# Minibinder against an N-terminal domain-containing protein from Ignavibacteriota

Target sequence: MNEQKKERIKNLMATLSALTDEEKEQLVAKLGIMNPEGHILSPRNQMLLYFQVGDKPLSVVAGFKQWQEAGRSVMQGERGYLIAVPATSKKENEEVNPEEEPEVYFLWRYVFDISQTKEAVTKVEEGVAA

Starting binder: SYKEARDEVIEVLSEVINDPDVSEGQKKVLQSEIDTVKKEFPEDTEENRDKFIEFVFLQALYLLFIMPDKKAFDKLADILLRLLDEQ

Folding the sequences together gives this model.
């Protein structure tokens, strides 16, 4: 972790520590970042995005491929933000040892806010299909 | 020290798990986080310390979200700031 990231964490924690309980409640009440399906992101991922974006308003986030499936393209030059996606065992289809609990771990995934996307132009050549 | 900070984080998360206002689902998440601290951050190396700092930051944000007050957040914040100052 570089020194700039450490300084950002330090400054953010100091800012959050200075919040009153009322200000904290107002901040938490504004966290409603969702996926394109309208499902609210986990609390961890919402806070992770808040740290990365600061004051920038986020509303709907998804991966590059998810945006394409929703008919939107990530604009050139946009940088994604990282979230943690829970994953089960790599071998979900393989026999599971009944005496051993399944492993849960996190995969880091890039997501983009809807503001970083534009409506996709036609997905087919013009003049042939609608 | 790093090892003392790990033990303090586990203690804070354990206190939150025992809070009657914490839901069963939240307790499950917190227990998973305690297990992660024990499993993933065993040695005091630069890499582990950096990953641990990020982990504690994320836990502090989680506690800020789920708890009605800032007491648990403030405890993790103090630990985190101490770790950052030691570098």
């Amino acid at each position: 972790m570089n020194e700039q990231k450490k300084e950002r964490i330090k400054n953010l924690m100091a800012t959050l520590s200075a919040l009153t309980d009322e200000e904290k409640e107002q901040l938490v009440a504004k966290l409603g970042i969702m996926n394109p399906e309208g499902h609210i992101l986990s609390p961890r991922n919402q806070m992770l995005l808040y740290f990365q974006v600061g004051d920038k308003p986020l509303s709907v986030v998804a991966g590059f491929k998810q945006w394409q499936e929703a008919g939107r393209s990530v604009m050139q030059g946009e940088r994604g933000y990282l979230i943690a996606v829970p994953a089960t065992s790599k071998k979900e289809n393989e026999e599971v040892n009944p005496e051993e609990e399944p492993e849960v771990y996190f995969l880091w995934r890039y997501v983009f806010d809807i503001s970083q996307t534009k409506e996709a132009v036609t997905k087919v050549e013009e003049g042939v299909a609608a | 020290s790093y090892k003392e900070a790990r033990d303090e984080v586990i203690e804070v998360l354990s206190e939150v798990i025992n809070d009657p206002d914490v839901s069963e689902g939240q307790k499950k998440v917190l227990q998973s986080e305690i297990d992660t601290v024990k499993k993933e951050f065993p040695e005091d190396t630069e890499e582990n310390r950096d990953k641990f700092i990020e982990f504690v930051f994320l836990q502090a944000l989680y506690l800020l979200f789920i708890m009605p007050d800032k007491k648990a957040f403030d405890k993790l914040a103090d630990i985190l700031l101490r770790l950052l100052d030691e570098q």

However plausible they look, all structures and binding effects here are computed predictions, not measurements.

## Helix 3 near the target's N-terminus

The first variant, F57Q, is far more likely to bind than the starting design, by the model. In binder helix 3, F57 lies against the target's L12, M13 and F51, whereas the glutamine rests on I9. The binder's F65 now reaches target F51, and its L81 reaches M13. The bulky ring may have kept the surrounding hydrophobic side chains from settling onto the target. This variant becomes the current lead.

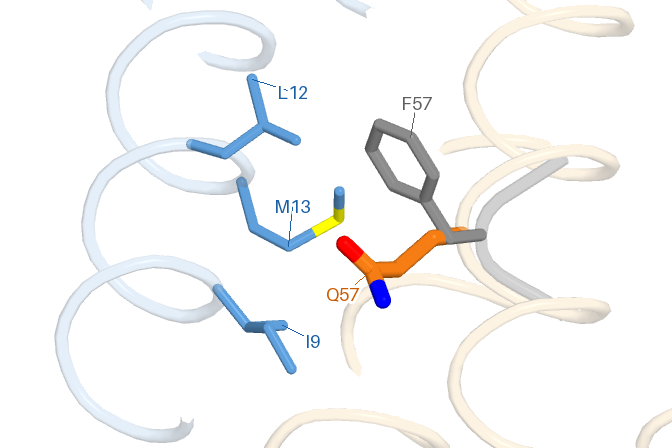
F57Q near target I9, L12 and M13, with the old binder laid onto the new pose (old side chain gray, new one orange, target residues blue). Each close-up shows one of several predicted models, with close polar atoms joined by dashes; the text goes by what most predictions agree on, which may be fewer bonds.

## The start of helix 2

S23P ranks better than the current lead and is carried forward. Serine and proline both sit against the target's E103, so the contacts do not explain the gain. Proline restricts the backbone and may steady the loop leading into binder helix 2.

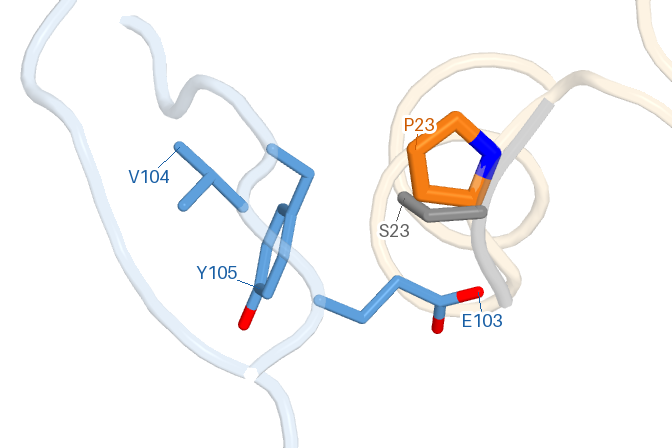
S23P beside target E103, V104 and Y105.

Next door, E24K leaves the ranking about level and is not kept. The binder's hydrogen bond to target E103 comes from the backbone at this position, so it survives the charge reversal. Farther off, binder L58 loses contact with target W108 at no apparent cost.

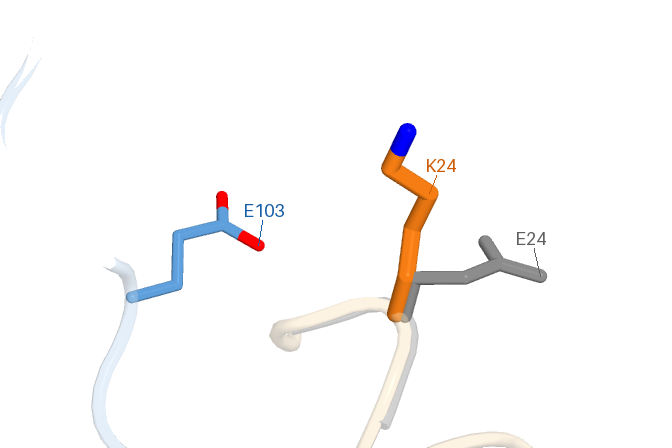
E24K beside target E103.

## Helix 3 and its neighbouring helices

Q59R/L81Y is less likely to bind, by the model, and is set aside. In binder helix 3, Q59 only grazes the target's W108, and arginine grazes L82 as well. In helix 4, tyrosine keeps the leucine's contact with target K10 and adds M13.

Helix 3 also rearranges its contacts. Binder Y62 gains target F106, but L61 leaves L48, L64 moves from L16 to S17, and F65 trades its backbone hydrogen bond to R44 for simple packing. The larger side chains may disturb the fit, though neither edit can be singled out.

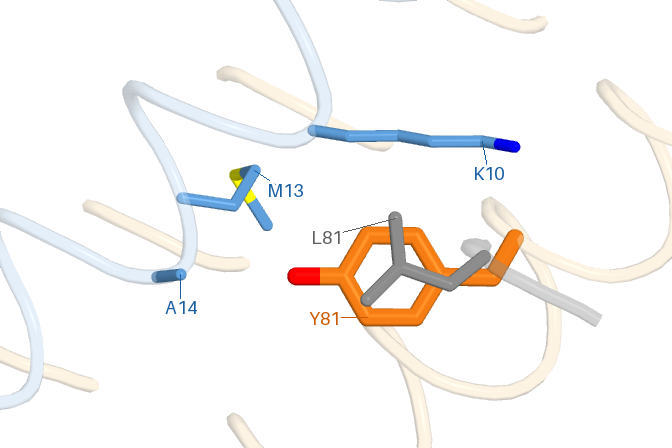
L81Y near target K10, M13 and A14.

With K51E/F65L, the ranking is far worse, and the current lead stays. Binder position 51 has no stable target contact as lysine or glutamate. F65, also in helix 3, fills a largely hydrophobic pocket formed by the target's L16, K24, M47, L48 and F51, and its backbone hydrogen-bonds to R44. Leucine reaches only R44, M47 and L48 and lacks that bond, while binder Y62 gains target F106. A less well filled pocket is a plausible cause, but the charge reversal could also contribute.

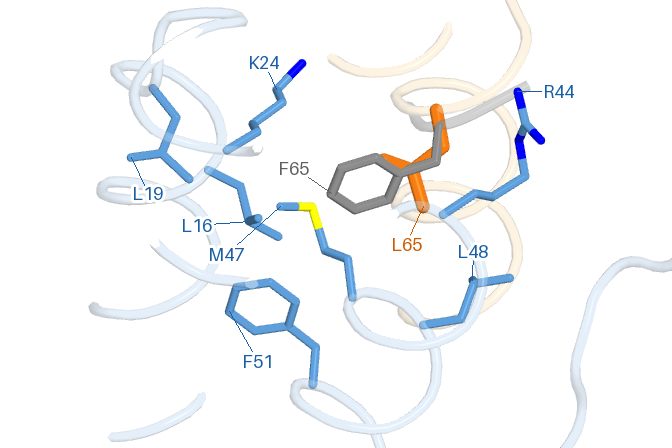
F65L among target L16, L19, K24, R44, M47, L48 and F51.

L58M/I66L, both in binder helix 3, ranks worse and is dropped. L58 spans the target's Q52, L82 and W108, of which methionine retains only Q52. At position 66, leucine keeps the isoleucine's contact with target F106 and adds R44. Both edits preserve hydrophobic character, so shape may be the issue, although their separate effects are unknown.

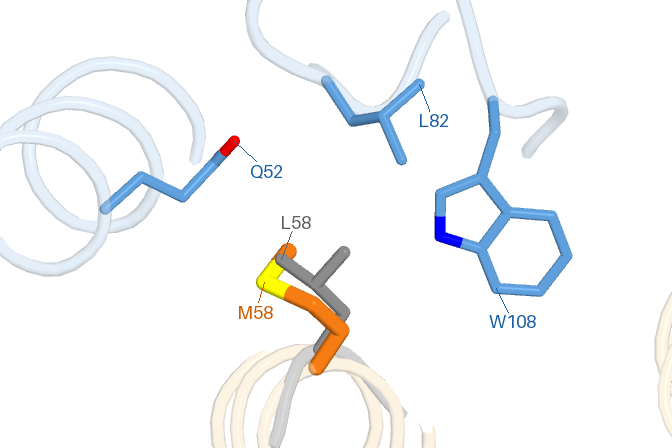
L58M near target Q52, L82 and W108.

By the model, Q26F/F65Q is far less likely to bind, and it is discarded. The binder cannot be placed reliably on the target, so only the old contacts offer clues. Q26, in helix 2, lies against target Y105 and hydrogen-bonds to the backbone of F106, which a phenylalanine side chain cannot do. Glutamine at binder position 65 brings a polar amide to a hydrophobic pocket. Either change could account for the result.

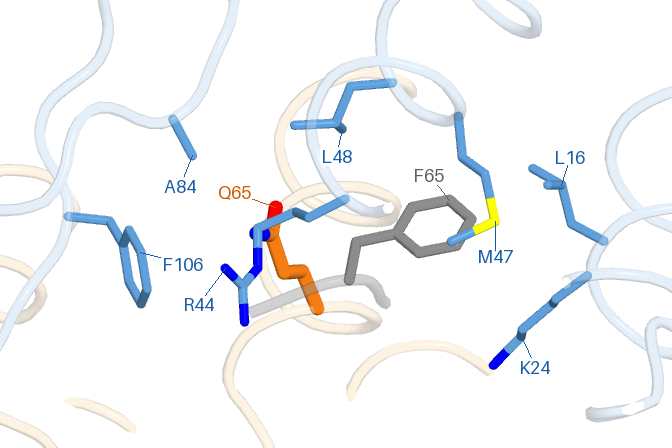
F65Q laid onto the earlier design's pose, near target L16, K24, R44, M47, L48, A84 and F106.

## The periphery and the target's helical face

R6A makes little difference to the ranking and is not adopted. Neither arginine nor alanine holds a lasting target contact from this spot in binder helix 1, which probably explains the tolerance.

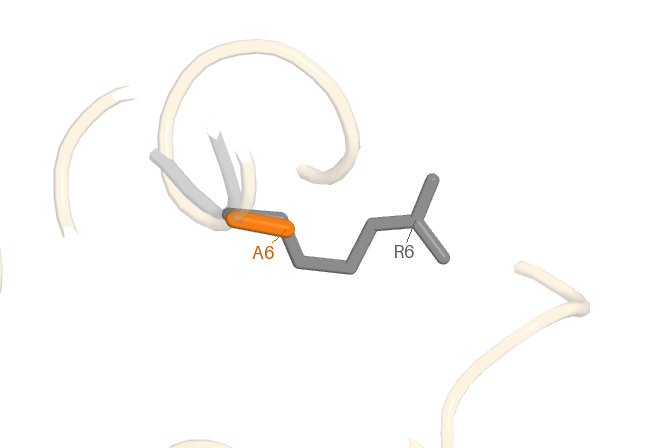
R6A, with no target residue close enough to be drawn.

L61P ranks far worse than the current lead and is rejected. From binder helix 3, L61 nestles against the target's L16, L48 and F51, while proline reaches only L48. A turn along, binder F65 loses target F51 and packs against R44. Proline offers less hydrophobic reach and lacks the backbone NH that a helix needs, so it probably harms both the packing and the helix.

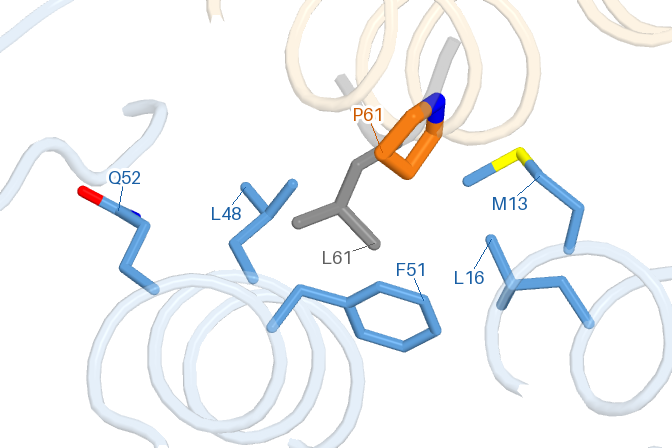
L61P near target M13, L16, L48, F51 and Q52.

E46V is about as likely to bind as the current lead, by the model, and is left behind. In binder helix 3, the glutamate just brushes the target's M1, and valine makes no consistent contact. So marginal an interaction seems to count for little.

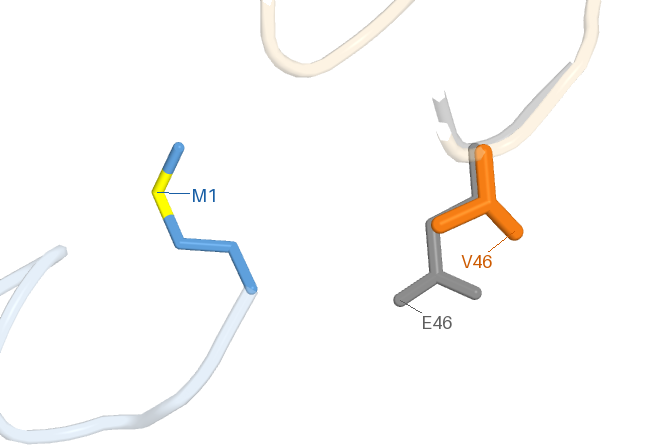
E46V near target M1.

For L84S the ranking is far worse, so the leucine stays. From binder helix 4, L84 covers the target's M1, K6, I9 and K10, while serine scarcely reaches I9. The salt bridge from binder D85 to target K10 disappears, and distant binder F65 loses both F51 and its hydrogen bond to R44. A new salt bridge from binder D50 to target K5 does not compensate. L84 appears to anchor this end, using the nonpolar stems of the lysines as packing surface.

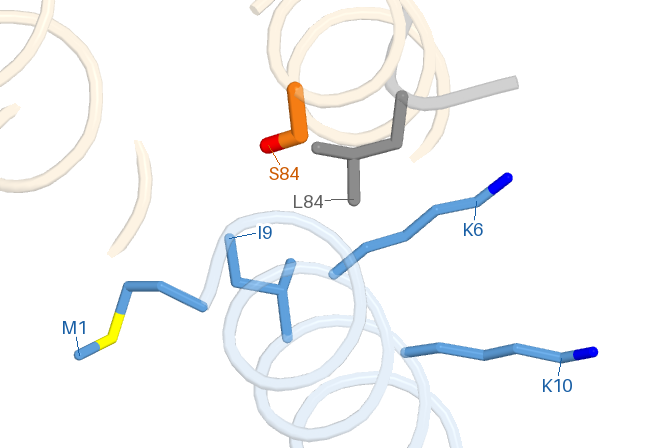
L84S near target M1, K6, I9 and K10.

F65R is far less likely to bind, by the model, and goes no further. No dependable pose emerges for the complex. Arginine would put a positive charge into the hydrophobic pocket that the binder's phenylalanine occupies, close to the target's own K24 and R44. Both the burial of charge and repulsion could work against it.

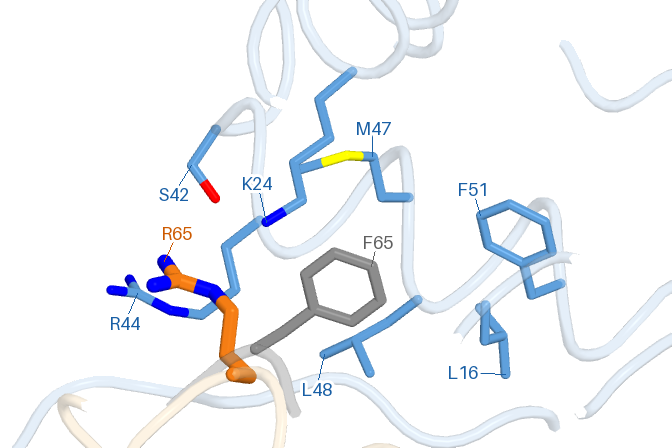
F65R laid onto the earlier design's pose, near target L16, K24, S42, R44, M47, L48 and F51.

## Across the target's strands and helices

E54D/Y62I, both in binder helix 3, ranks better and becomes the current lead. In the previous lead, E54 forms a salt bridge with the target's R79, whereas the shorter aspartate pairs with K5. Y62 lies against target A84 and W108 and hydrogen-bonds to the backbone of F106. Isoleucine gives up that bond but keeps both packing partners and adds L48 and L82.

Elsewhere, binder V29 gains target W108 as L58 loses it, L61 gains Q52, and F65 gains L19. A compact, branched side chain may fit better between the target's helix and strands, but the gain belongs to the pair of edits.

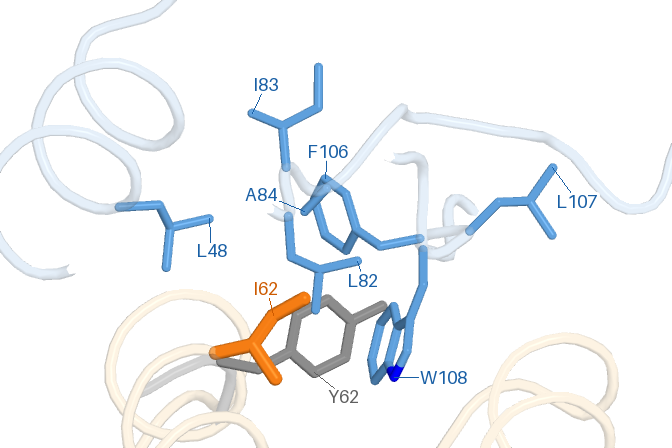
Y62I among target L48, L82, I83, A84, F106, L107 and W108.

On this lead, L58E leaves the ranking essentially unchanged and is not kept. The binder's leucine touches target Q52 and L82. Glutamate keeps L82, forms a salt bridge with R79, and both packs against and hydrogen-bonds to Y110. Binder Q59 also gains a hydrogen bond to target W108. These polar interactions may only offset the cost of drawing a charged group out of water.

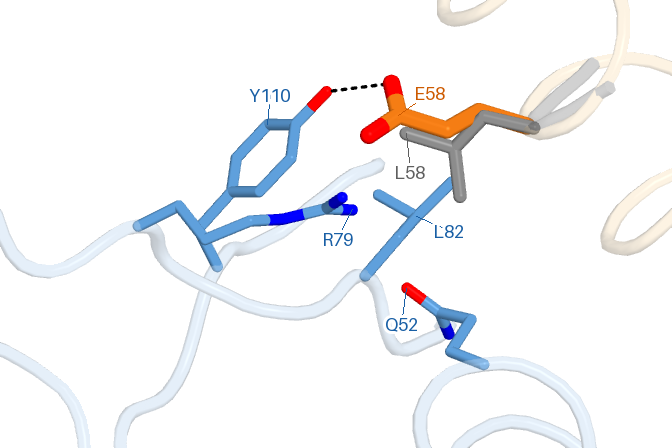
L58E near target Q52, R79, L82 and Y110.

E24K, now on the current lead, again ranks about the same and is not taken up. Either side chain in binder helix 2 only skims the target's E103, and a new contact between binder P23 and target Y105 brings no evident benefit. Charge seems to matter little here.

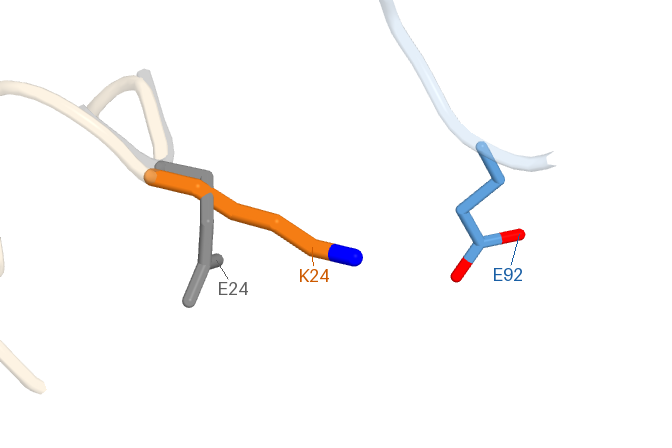
E24K near target E92.

By the model, F65L alone is about as likely to bind as the current lead, which keeps its phenylalanine. Leucine retains the target's M47 and L48 and the backbone hydrogen bond to R44, but loses L19, K24 and F51. Binder L61 also loses target Q52. A smaller hydrophobic residue thus seems sufficient in this setting. The contrast with K51E/F65L could reflect either K51E or the intervening E54D/Y62I edits.

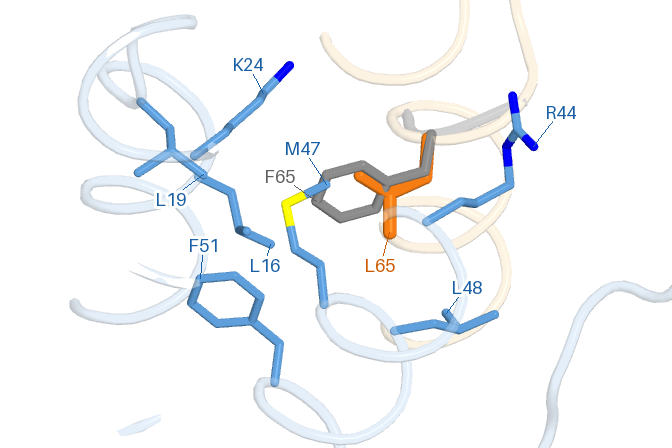
F65L among target L16, L19, K24, R44, M47, L48 and F51.

L58M by itself ranks level with the current lead and is not retained. Like the binder's leucine, methionine rests on target Q52 and L82, which fits the unchanged outcome. The earlier drop with L58M/I66L may therefore stem from I66L, the combination, or the different lead.

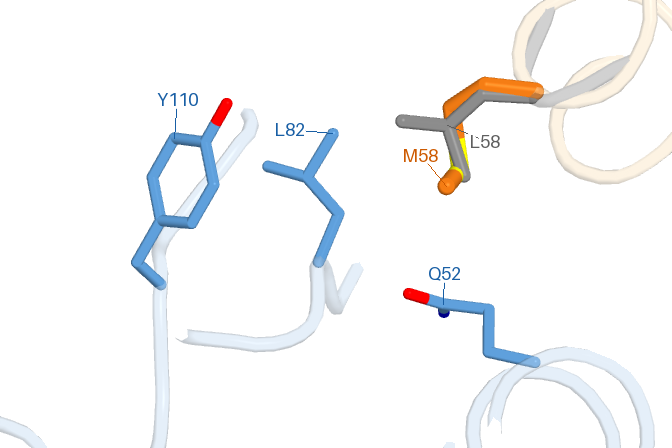
L58M near target Q52, L82 and Y110.

L58E/F65L ranks far worse and is rejected, although each edit alone is neutral on this same lead. Binder E58 keeps its salt bridge to target R79 but lacks the L82 and Y110 contacts it makes as a single edit. Binder L65 holds the target's R44, M47 and L48 without reaching L19, K24 or F51, and L61 loses Q52. Helix 3 apparently tolerates thinner hydrophobic packing at either position, but not at both.

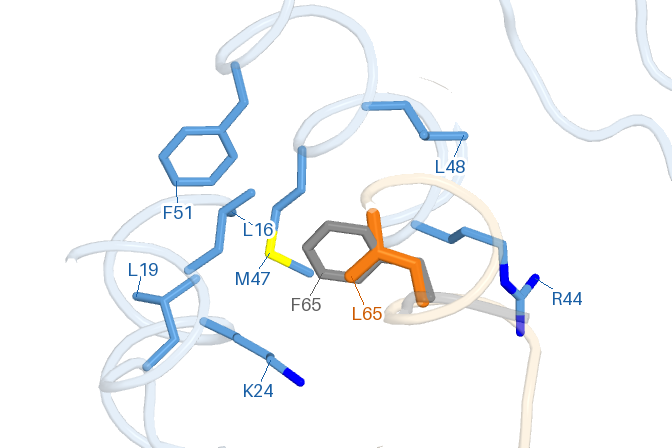
F65L, as part of L58E/F65L, among target L16, L19, K24, R44, M47, L48 and F51.

## What the target wants from a binder

The best design overall carries S23P, E54D, F57Q and Y62I. It is far more likely to bind than the starting design, by the model, and its interface is predicted with confidence.

Final binder: SYKEARDEVIEVLSEVINDPDVPEGQKKVLQSEIDTVKKEFPEDTEENRDKFIDFVQLQALILLFIMPDKKAFDKLADILLRLLDEQ

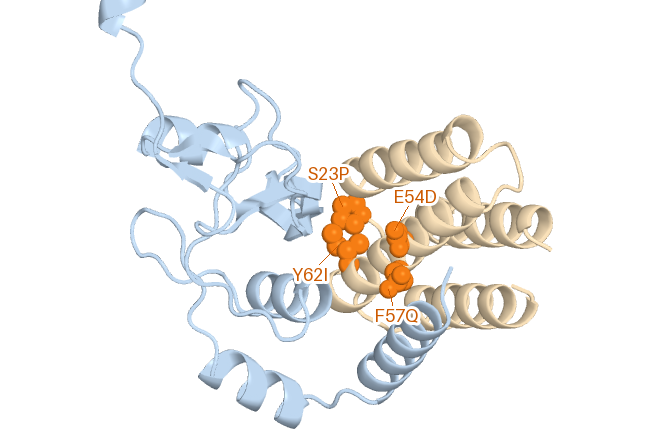
The whole final complex, with the target pale blue, the binder pale orange and the side chains that differ from the start as orange spheres.

The predictions favor a hydrophobic stripe along binder helix 3. L61 covers the target's L16, L48 and F51, and F65 fills the neighbouring pocket, where leucine is tolerated only in some settings. I62, introduced together with D54, links target L48 to the strand residues L82, A84 and W108. Position 57 does better with glutamine than phenylalanine, while position 58 accepts leucine, methionine or glutamate with F65 in place.

On helix 4, the predictions favor a sizeable hydrophobic residue such as L84 against target I9 and K10. Proline is preferred to serine at binder position 23. The modelled interface also includes binder F73, L80 and L81 around target M13, salt bridges from D54 to target K5 and D85 to target K10, and a hydrogen bond from Q26 to the target's F106 backbone, though their individual contributions are not isolated. Binder positions 6, 24 and 46 tolerate the edits tried.

The predictions argue against proline at binder position 61, a charged and probably any polar side chain at 65, and a small polar one at 84. They also warn against combining edits that each thin the hydrophobic packing, even when each looks harmless alone.